# Nanobody design against a TACO1/YebC-like N-terminal domain

The target is a TACO1/YebC-like N-terminal domain-containing protein from Flavobacteriales, and the sequence used may cover just one domain.

Target sequence: MGRAFEFRKARKLKRWSTMAKTFTRIGKDIVVAVKEGGPNPESNSRLRAIIQNAKSANMPKENILRAIKNASEKIMIILKKLLLKVMDRME

The binder is a 122-residue nanobody (VHH), numbered sequentially rather than by an antibody scheme.

Starting sequence: QVQLQESGGGSVQAGGSLTLSCAASGYNSSTYGMGWFRQAPGKENEGVAAIIGKVGITTYADSVKGRFTISRDNAKDTVYLRMNSLKPEDTAIYYCASFRFRGLADIELDYWGQGTQVTVSS

A model of the two together, with the target as the first chain:
Amino acid sequence: MGRAFEFRKARKLKRWSTMAKTFTRIGKDIVVAVKEGGPNPESNSRLRAIIQNAKSANMPKENILRAIKNASEKIMIILKKLLLKVMDRME
Amino acid sequence: QVQLQESGGGSVQAGGSLTLSCAASGYNSSTYGMGWFRQAPGKENEGVAAIIGKVGITTYADSVKGRFTISRDNAKDTVYLRMNSLKPEDTAIYYCASFRFRGLADIELDYWGQGTQVTVSS
């Protein structure tokens, strides 16, 4: 009886590990896409493709939106710092 | 190579409006960011506004927020700075510059325009 339980437990842990790795990869891809093209899928084809991959991998919509929002907030901070710097003009 | 050309500068009375343009050429990708910077006589350069993405993230200096708007026409590879309610303190040479992210948190300024003069008289 313990063998069947251990088999189901091992399969469940493997599914979680695979899902976690996939969601982590998708999250990193979102950050890269947002940094390069902004957070709006209408104007960022790389981001649109990643969102489709996330949907296909059953990433919850809320997690997808949160990842985009977090990347956008980080970029906003970096852009504000850019404006506050004293910068020599390059020619 | 990439070139940036500002236009739309000039003289205007306080309370007036101007729109600056920054036309970019030579880019192979539309994923770069653009910013406007200005330098008044006797002052250090300051950032005015920045945009990244096609209709993406914008930010403004506090001194211009609510009066200035940055926008982008992706079909023309042109970024605009619409300046309303202009004040004598806005008098400066305005420069556009392009930038890209380098790694996780760094920005590299790629190219600068030649600058366009804006003069606001009282």
């Amino acid at each position: 009886m313990g063998r069947a339980f251990e088999f189901r437990k091992a399969r469940k842990l493997k599914r979680w590990s695979t899902m976690a790795k996939t969601f982590t990869r998708i999250g990193k891809d979102i950050v890269v896409a947002v940094k390069e093209g902004g957070p709006n899928p209408e104007s960022n084809s790389r981001l649109r493709a990643i969102i489709q991959n996330a949907k296909s991998a059953n990433m919850p919509k809320e997690n997808i939106l949160r990842a985009i929002k977090n990347a956008s907030e980080k970029i906003m901070i970096i852009l504000k710092k850019l404006l506050l710097k004293v910068m020599d003009r390059m020619e | 190579q990439v070139q940036l050309q500002e236009s739309g500068g000039g003289s205007v009375q306080a309370g007036g409006s101007l729109t600056l343009s920054c036309a970019a050429s030579g880019y192979n990708s539309s994923t770069y960011g653009m910013g406007w910077f200005r330098q008044a006589p006797g002052k250090e350069n300051e950032g005015v506004a920045a945009i990244i993405g096609k209709v993406g993230i914008t930010t403004y200096a506090d001194s211009v927020k609510g009066r200035f708007t940055i926008s982008r026409d992706n079909a023309k590879d042109t970024v605009y700075l619409r300046m309303n309610s202009l004040k004598p303190e806005d008098t400066a040479i305005y420069y556009c510059a392009s930038f890209r992210f380098r790694g996780l948190a760094d920005i590299e300024l790629d190219y600068w325009g030649q600058g366009t003069q804006v003069t606001v008289s009282s």

The site spans two stretches of the target. One is a helix end and loop around Lys35, Glu36 and Pro39. The other is a helix bearing Ile75, Met76, Ile78, Leu79, Lys80, Leu82 and Leu83, followed by a loop containing Met87.

All structures and binding effects here come from computational prediction, not measurement. Each trial edits the parent sequence, meaning the best binder so far.

## Trial 1

G53Y, I57Y and F101Y together are predicted to leave binding about unchanged. In CDR2, Tyr57 keeps isoleucine's contacts with target Pro39, Ile75 and Met76 and adds a hydrogen bond to Ser72, while Tyr53 finds no stable partner. In CDR3, Tyr101 stays against target Lys35 but loses Ile78. Gains and losses may cancel, and the parent stays.

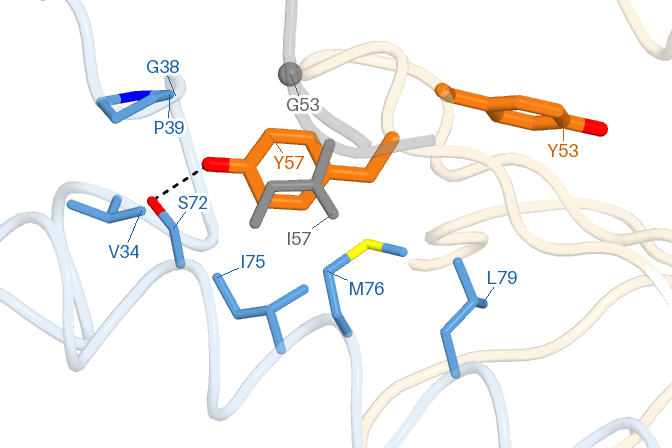
I57Y and G53Y near target Pro39, Ser72 and Ile75, with old side chains gray, new ones orange and target residues blue. Throughout, dashed lines are the polar contacts of just the one model drawn; the discussion ignores those that don't recur across predictions.

## Trial 2

T58W, A105S and L109V are predicted to improve binding. Val109 in CDR3 rests against target Met87, as leucine did. Trp58 only grazes target Met76 and Leu79, and Ser105 is similarly peripheral, so the contacts do not explain the gain. All three edits enter the parent sequence.

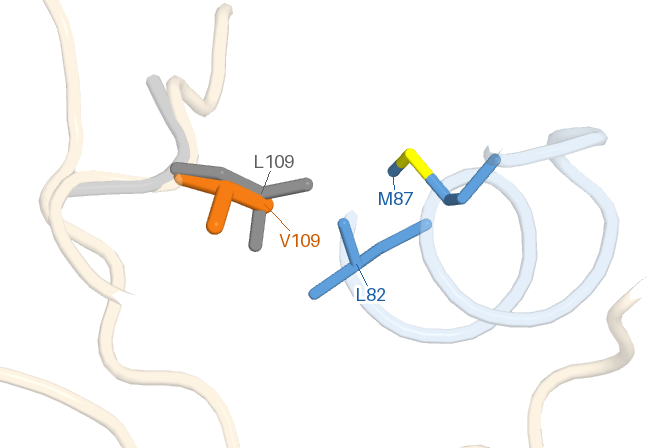
L109V beside target Leu82 and Met87, with the old binder overlaid on the new pose.

## Trial 3

With G53R, F99R and S105T, the binder is predicted to bind far more weakly. No reliable docking arrangement emerges. In the parent, Phe99 of CDR3 lies against target Leu79 and Leu82, whereas positions 53 and 105 make only glancing contact. A charge forced onto those leucines is the likeliest cause, though it is not tested alone. The edits are dropped.

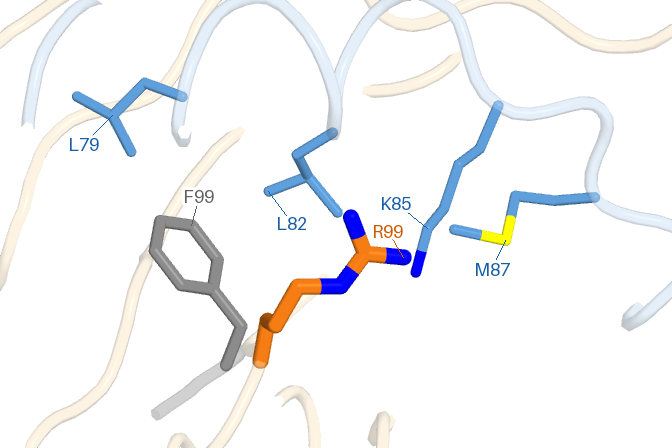
F99R near target Leu79 and Leu82, with the variant overlaid on the earlier design's pose.

## Trial 4

The CDR2 edits I57M, W58M and T59A have little predicted effect on binding. Met57 trades target Val34 and Leu79 for Pro39, Ser72 and Met76, and Met58 remains marginal. Ala59 keeps only target Leu79, losing Met76 and Leu83. Binder Tyr60 and Asp62 also lose their polar links to target Lys80, apparently at little net cost. The parent is retained.

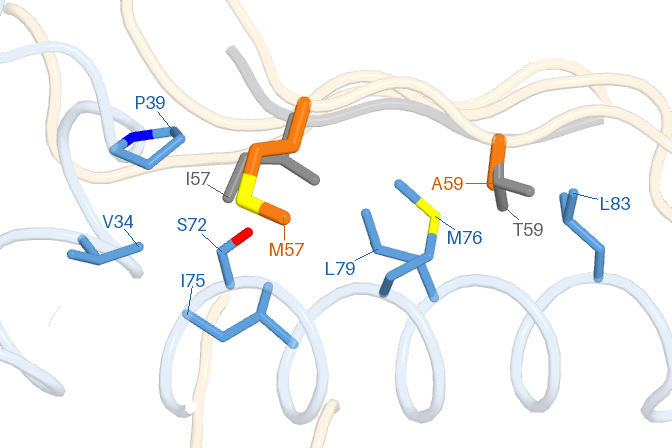
I57M and T59A among target Pro39, Met76, Leu79 and Leu83.

## Trial 5

T59V, S105A and V109I are predicted to be roughly neutral. Valine, shaped much like threonine, preserves the contacts of position 59 and adds target Lys80. Ala105 stays peripheral. Ile109 reaches target Leu82 as well as Met87, but binder Phe37 and Trp112 lose Met87, so packing seems merely redistributed. None is kept.

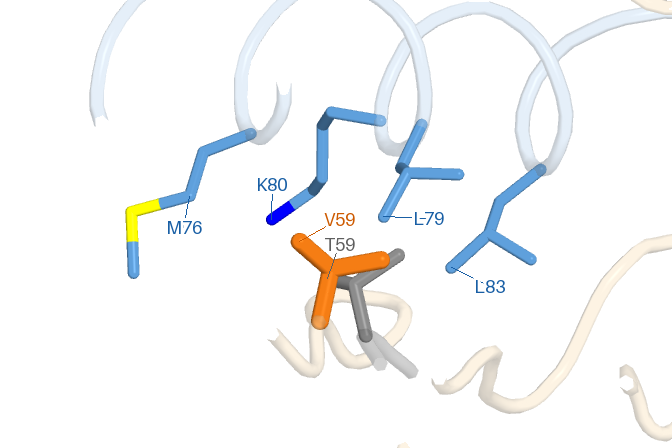
T59V beside target Met76, Leu79, Lys80 and Leu83.

## Trial 6

F101L, G103S and L104I, all in CDR3, leave predicted binding about where it was. Leu101 holds target Lys35 and Ile78 but gives up Ile75, suggesting that a sizeable aliphatic group can do much of the ring's work. Ile104 settles against target Lys74, and Ser103 makes no lasting contact. The parent stands.

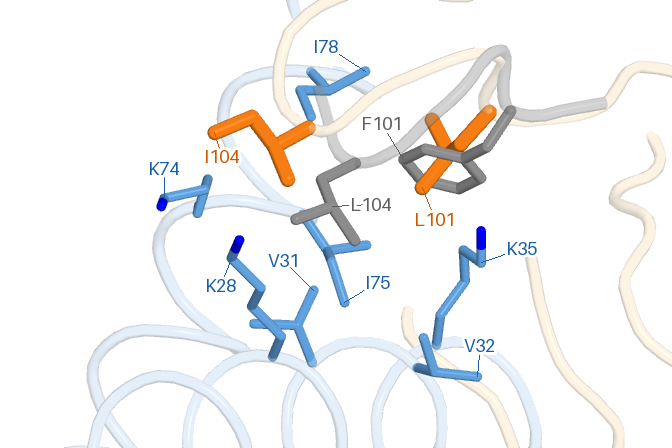
F101L and L104I near target Lys35, Lys74 and Ile78.

## Trial 7

A50I, I57L and T59M are predicted to impair binding. In CDR2, Ile50 contacts target Leu79, Leu82 and Leu83 where alanine hardly reached, Met59 adds Lys80, and Leu57 shifts toward Pro39. However, binder Phe99 loses target Leu79, and Tyr60 loses its backbone hydrogen bond to Lys80. The added bulk may crowd out existing contacts. The set is discarded.

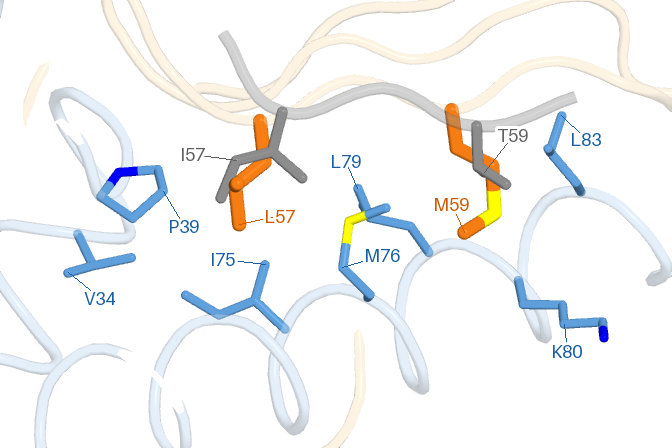
I57L and T59M along target Pro39, Met76, Leu79 and Lys80.

## Trial 8

With V55N and I107A, the binder is predicted to bind more tightly. Valine only brushed the target, but Asn55 in CDR2 forms backbone-to-backbone hydrogen bonds with target Glu36 and Gly38. In CDR3, Ala107 gives up target Ile78, keeps Leu82 and hydrogen-bonds through its backbone to Lys85.

Binder Ser105 and Asp106 also gain polar links to target Lys81 and Lys85, respectively, although Asp62 loses its salt bridge to Lys80. Both loops may be seating more closely. Both edits are carried forward.

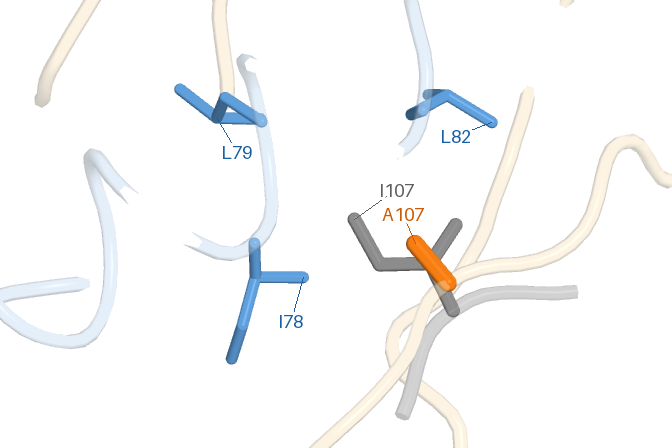
I107A beside target Ile78, Leu79 and Leu82.

## Trial 9

K54R, N55D and I57L produce no clear change in predicted binding. Positions 54 and 55 both lose their backbone bonds to the target loop, perhaps because Asp55 brings a negative charge near target Glu36. Leu57 exchanges target Leu79 for Pro39 and Met76, which may compensate. The parent is unchanged.

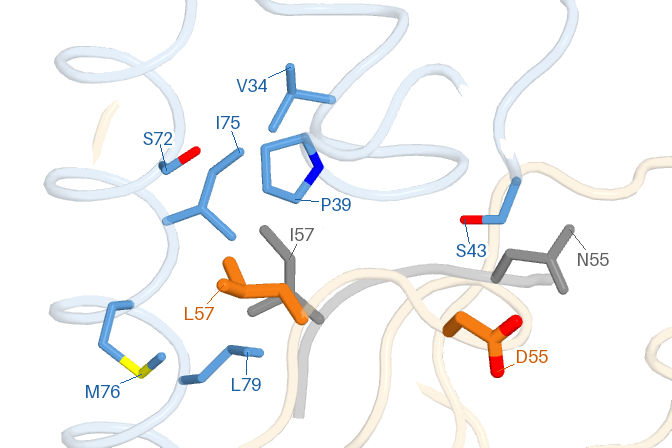
I57L and N55D near target Pro39, Ser43 and Met76.

## Trial 10

I52K, N55T and L104V are predicted to weaken binding. Lys52 in CDR2 keeps target Leu79 but loses Lys35, whose charge may repel it. Thr55 touches target Gly38 without the backbone bonds seen with asparagine, and binder Lys54 loses its bond to Glu36. A new backbone bond from Val104 to target Lys35 seems insufficient to offset this. The edits are dropped.

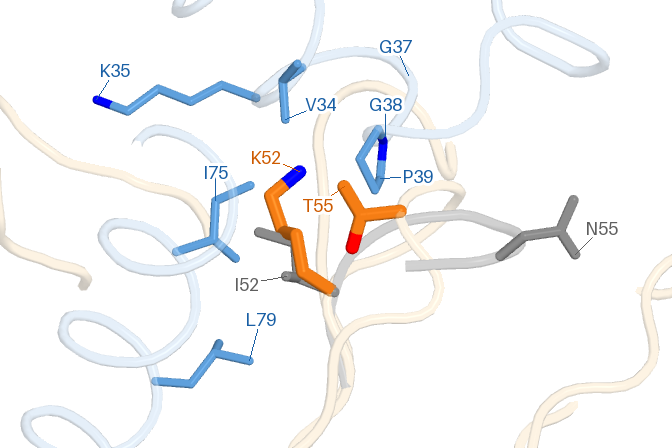
N55T and I52K near target Lys35, Gly38 and Leu79, with the old binder overlaid on the new pose.

## Trial 11

The variant carrying G53D, F101Y and S105G is predicted to bind more weakly. Tyr101 loses target Ile75 and Leu79, and Gly105 lacks the backbone bond to Lys81. Asp53 finds no partner and may be repelled by target Glu36, which again detaches from binder Lys54. Since F101Y was part of a neutral set in trial 1, it cannot simply be blamed. The parent stays.

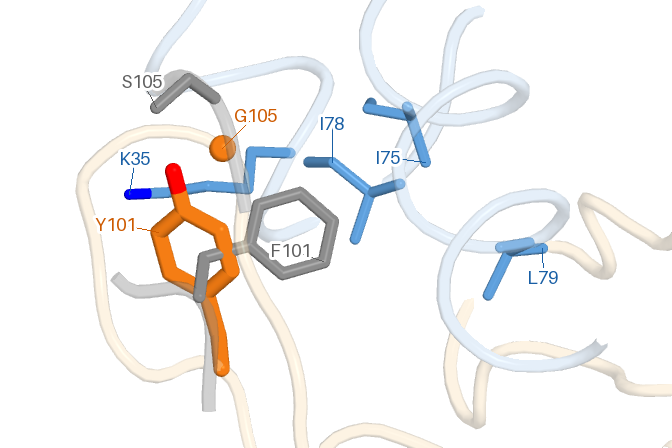
F101Y and S105G near target Lys35, Ile75, Ile78 and Leu79.

## Trial 12

I57R, F101A and V109T are predicted to impair binding severely. The complex cannot be modelled with confidence. In the parent, Ile57 and Phe101 both cover target Ile75 and Leu79, and Val109 covers Met87. Making these positions charged, small and polar, respectively, probably strips too much hydrophobic contact at once. None is kept.

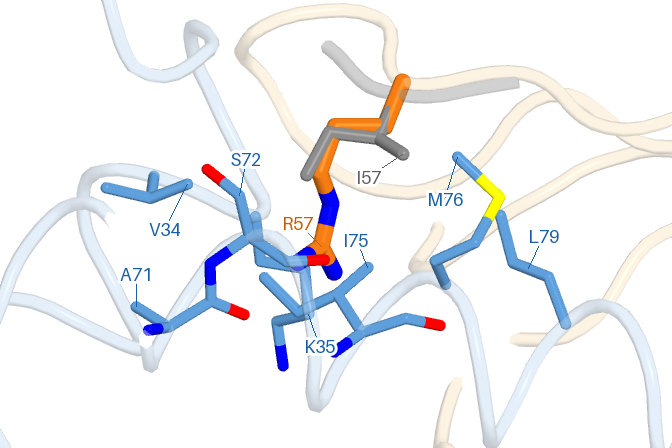
I57R near target Ser72, Ile75 and Leu79, with the variant overlaid on the earlier design's pose.

## Trial 13

A50Y, I52E and T59I lower the predicted binding strength. Tyr50 reaches target Leu82 while binder Phe37 loses it, echoing the possible crowding in trial 7. Glu52 withdraws from target Lys35 and largely from Leu79, and Ile59 cannot make threonine's hydrogen bond to Lys80. Binder Lys54 and Asn55 also lose their backbone bonds to target Glu36. The parent is retained.

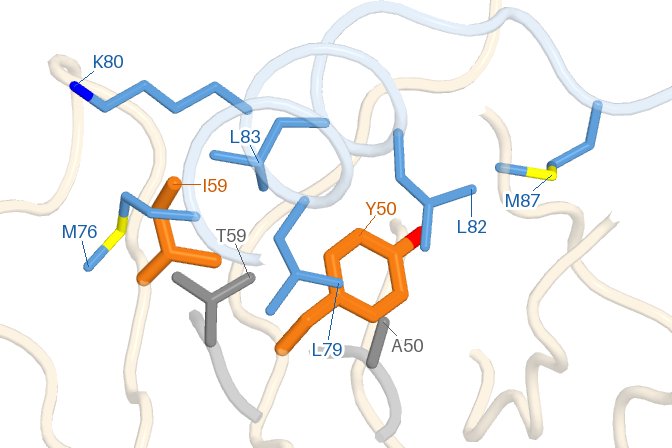
T59I and A50Y beside target Leu79, Lys80, Leu82 and Leu83.

## Trial 14

K54R, I57L and D106S are predicted to improve binding. Arg54 keeps the backbone pairing with target Glu36 and adds further hydrogen bonding and packing there. Leu57 trades target Leu79 for Pro39 and Met76. Ser106 gives up a salt bridge to target Lys85, which therefore looks dispensable.

Trial 9 shared K54R and I57L, so the difference lies in keeping Asn55, introducing Ser106, or both. All three edits join the parent sequence.

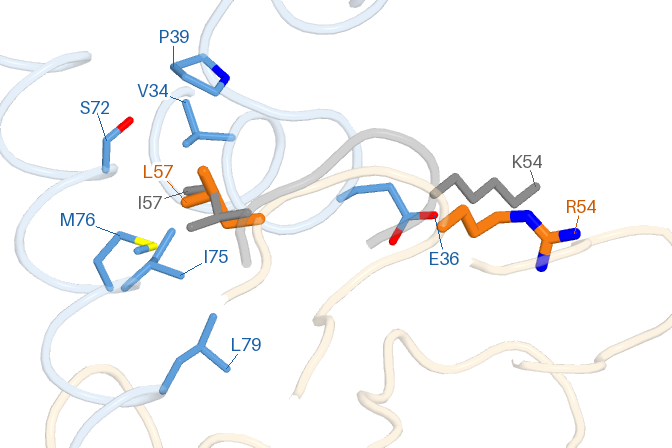
I57L and K54R near target Glu36, Pro39, Ile75 and Met76.

## Trial 15

With F101G and S106A, predicted binding is weaker. Gly101 forms a backbone bond to target Lys35 but forfeits the ring's packing against that residue, Ile75, Ile78 and Leu79. Ala106 only skims target Ile78, as serine did, so the missing ring is the more plausible cause. Both edits are discarded.

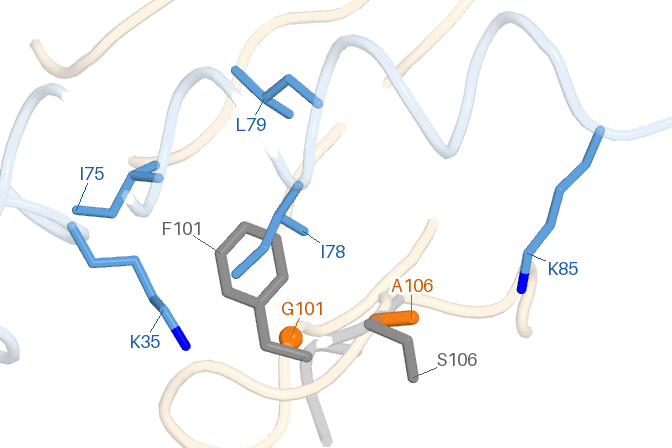
F101G and S106A near target Lys35, Ile75, Ile78 and Leu79.

## Trial 16

S29F, G53R and V109I are predicted to tighten binding. Arg53 lies against target Glu36, a complementary charge that glycine hardly reached, which suggests G53R was not the main problem in trial 3. Ile109 adds target Leu82 to Met87, although V109I belonged to a neutral set in trial 5. Phe29 in CDR1, like the serine before it, has no stable target contact. No edit is isolated, and all three are carried forward.

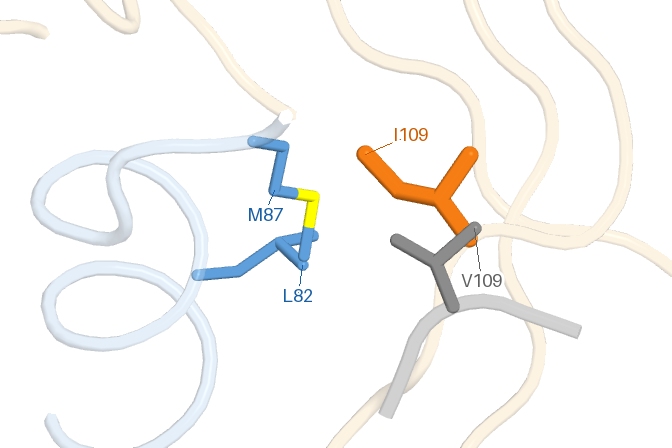
V109I beside target Leu82 and Met87.

## Trial 17

I52L, L57G and F101M are predicted to impair binding sharply. Gly57 abandons target Pro39 and Ile75 and scarcely reaches Met76, while binder Thr59 loses Met76 and Lys80. Leu52 moves from target Gly37 to Ile75 and Leu79, and Met101 keeps most of the ring's contacts apart from Leu79. The gap at position 57 is the likeliest cause. The parent stays.

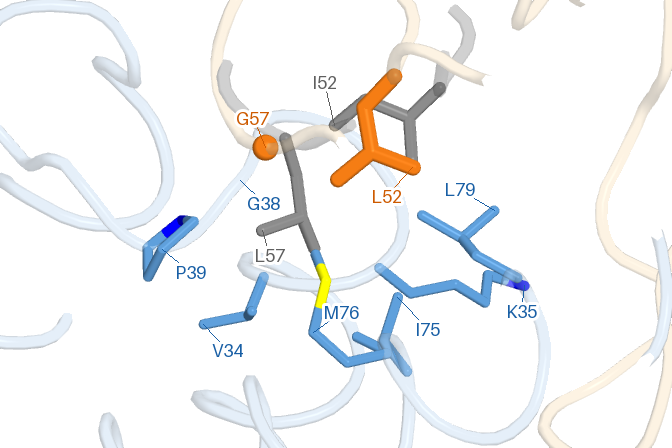
I52L and L57G near target Pro39, Ile75, Met76 and Leu79.

## Final design

The best design comes from trial 16. It has a confidently modelled interface and is predicted to bind far more tightly than the start. Its net edits are S29F, G53R, K54R, V55N, I57L, T58W, A105S, D106S, I107A and L109I.

Final sequence: QVQLQESGGGSVQAGGSLTLSCAASGYNFSTYGMGWFRQAPGKENEGVAAIIRRNGLWTYADSVKGRFTISRDNAKDTVYLRMNSLKPEDTAIYYCASFRFRGLSSAEIDYWGQGTQVTVSS

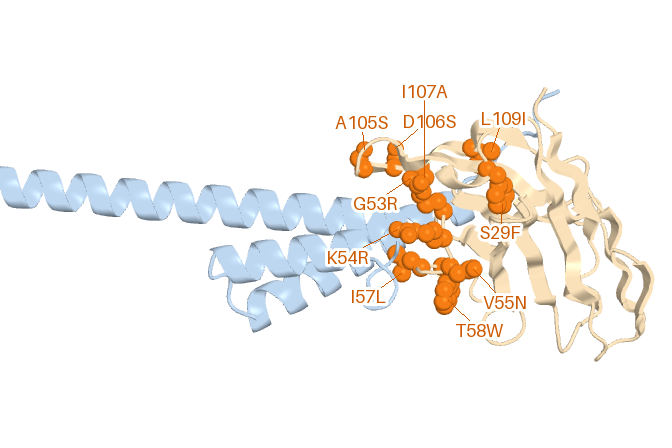
The final complex, with the target pale blue, the binder pale orange and side chains that differ from the start as orange spheres.

## What the target wants

The predictions favor hydrophobic cover along the target helix from Ile75 to Leu83. On the binder, that means a substantial uncharged side chain at 57, phenylalanine at 99, a large hydrophobic residue at 101 and an aliphatic one at 109 against target Met87. Binder framework residues Phe37, Asn45, Gly47, Tyr60 and Trp112, never edited, complete the contact from target Lys80 to Arg89.

Around target Glu36, the favored designs have Arg53, Arg54 and Asn55, with hydrogen bonding that often involves the backbone. They also have small residues at binder positions 50, 59 and 107.

Because edits came in groups, the warnings are inferences. The predictions disfavor charge at binder positions 52, 57 and 99, bulk at 50, and cutting 57 or 101 down to a minimal side chain. Acidic residues near target Glu36 bring no predicted benefit.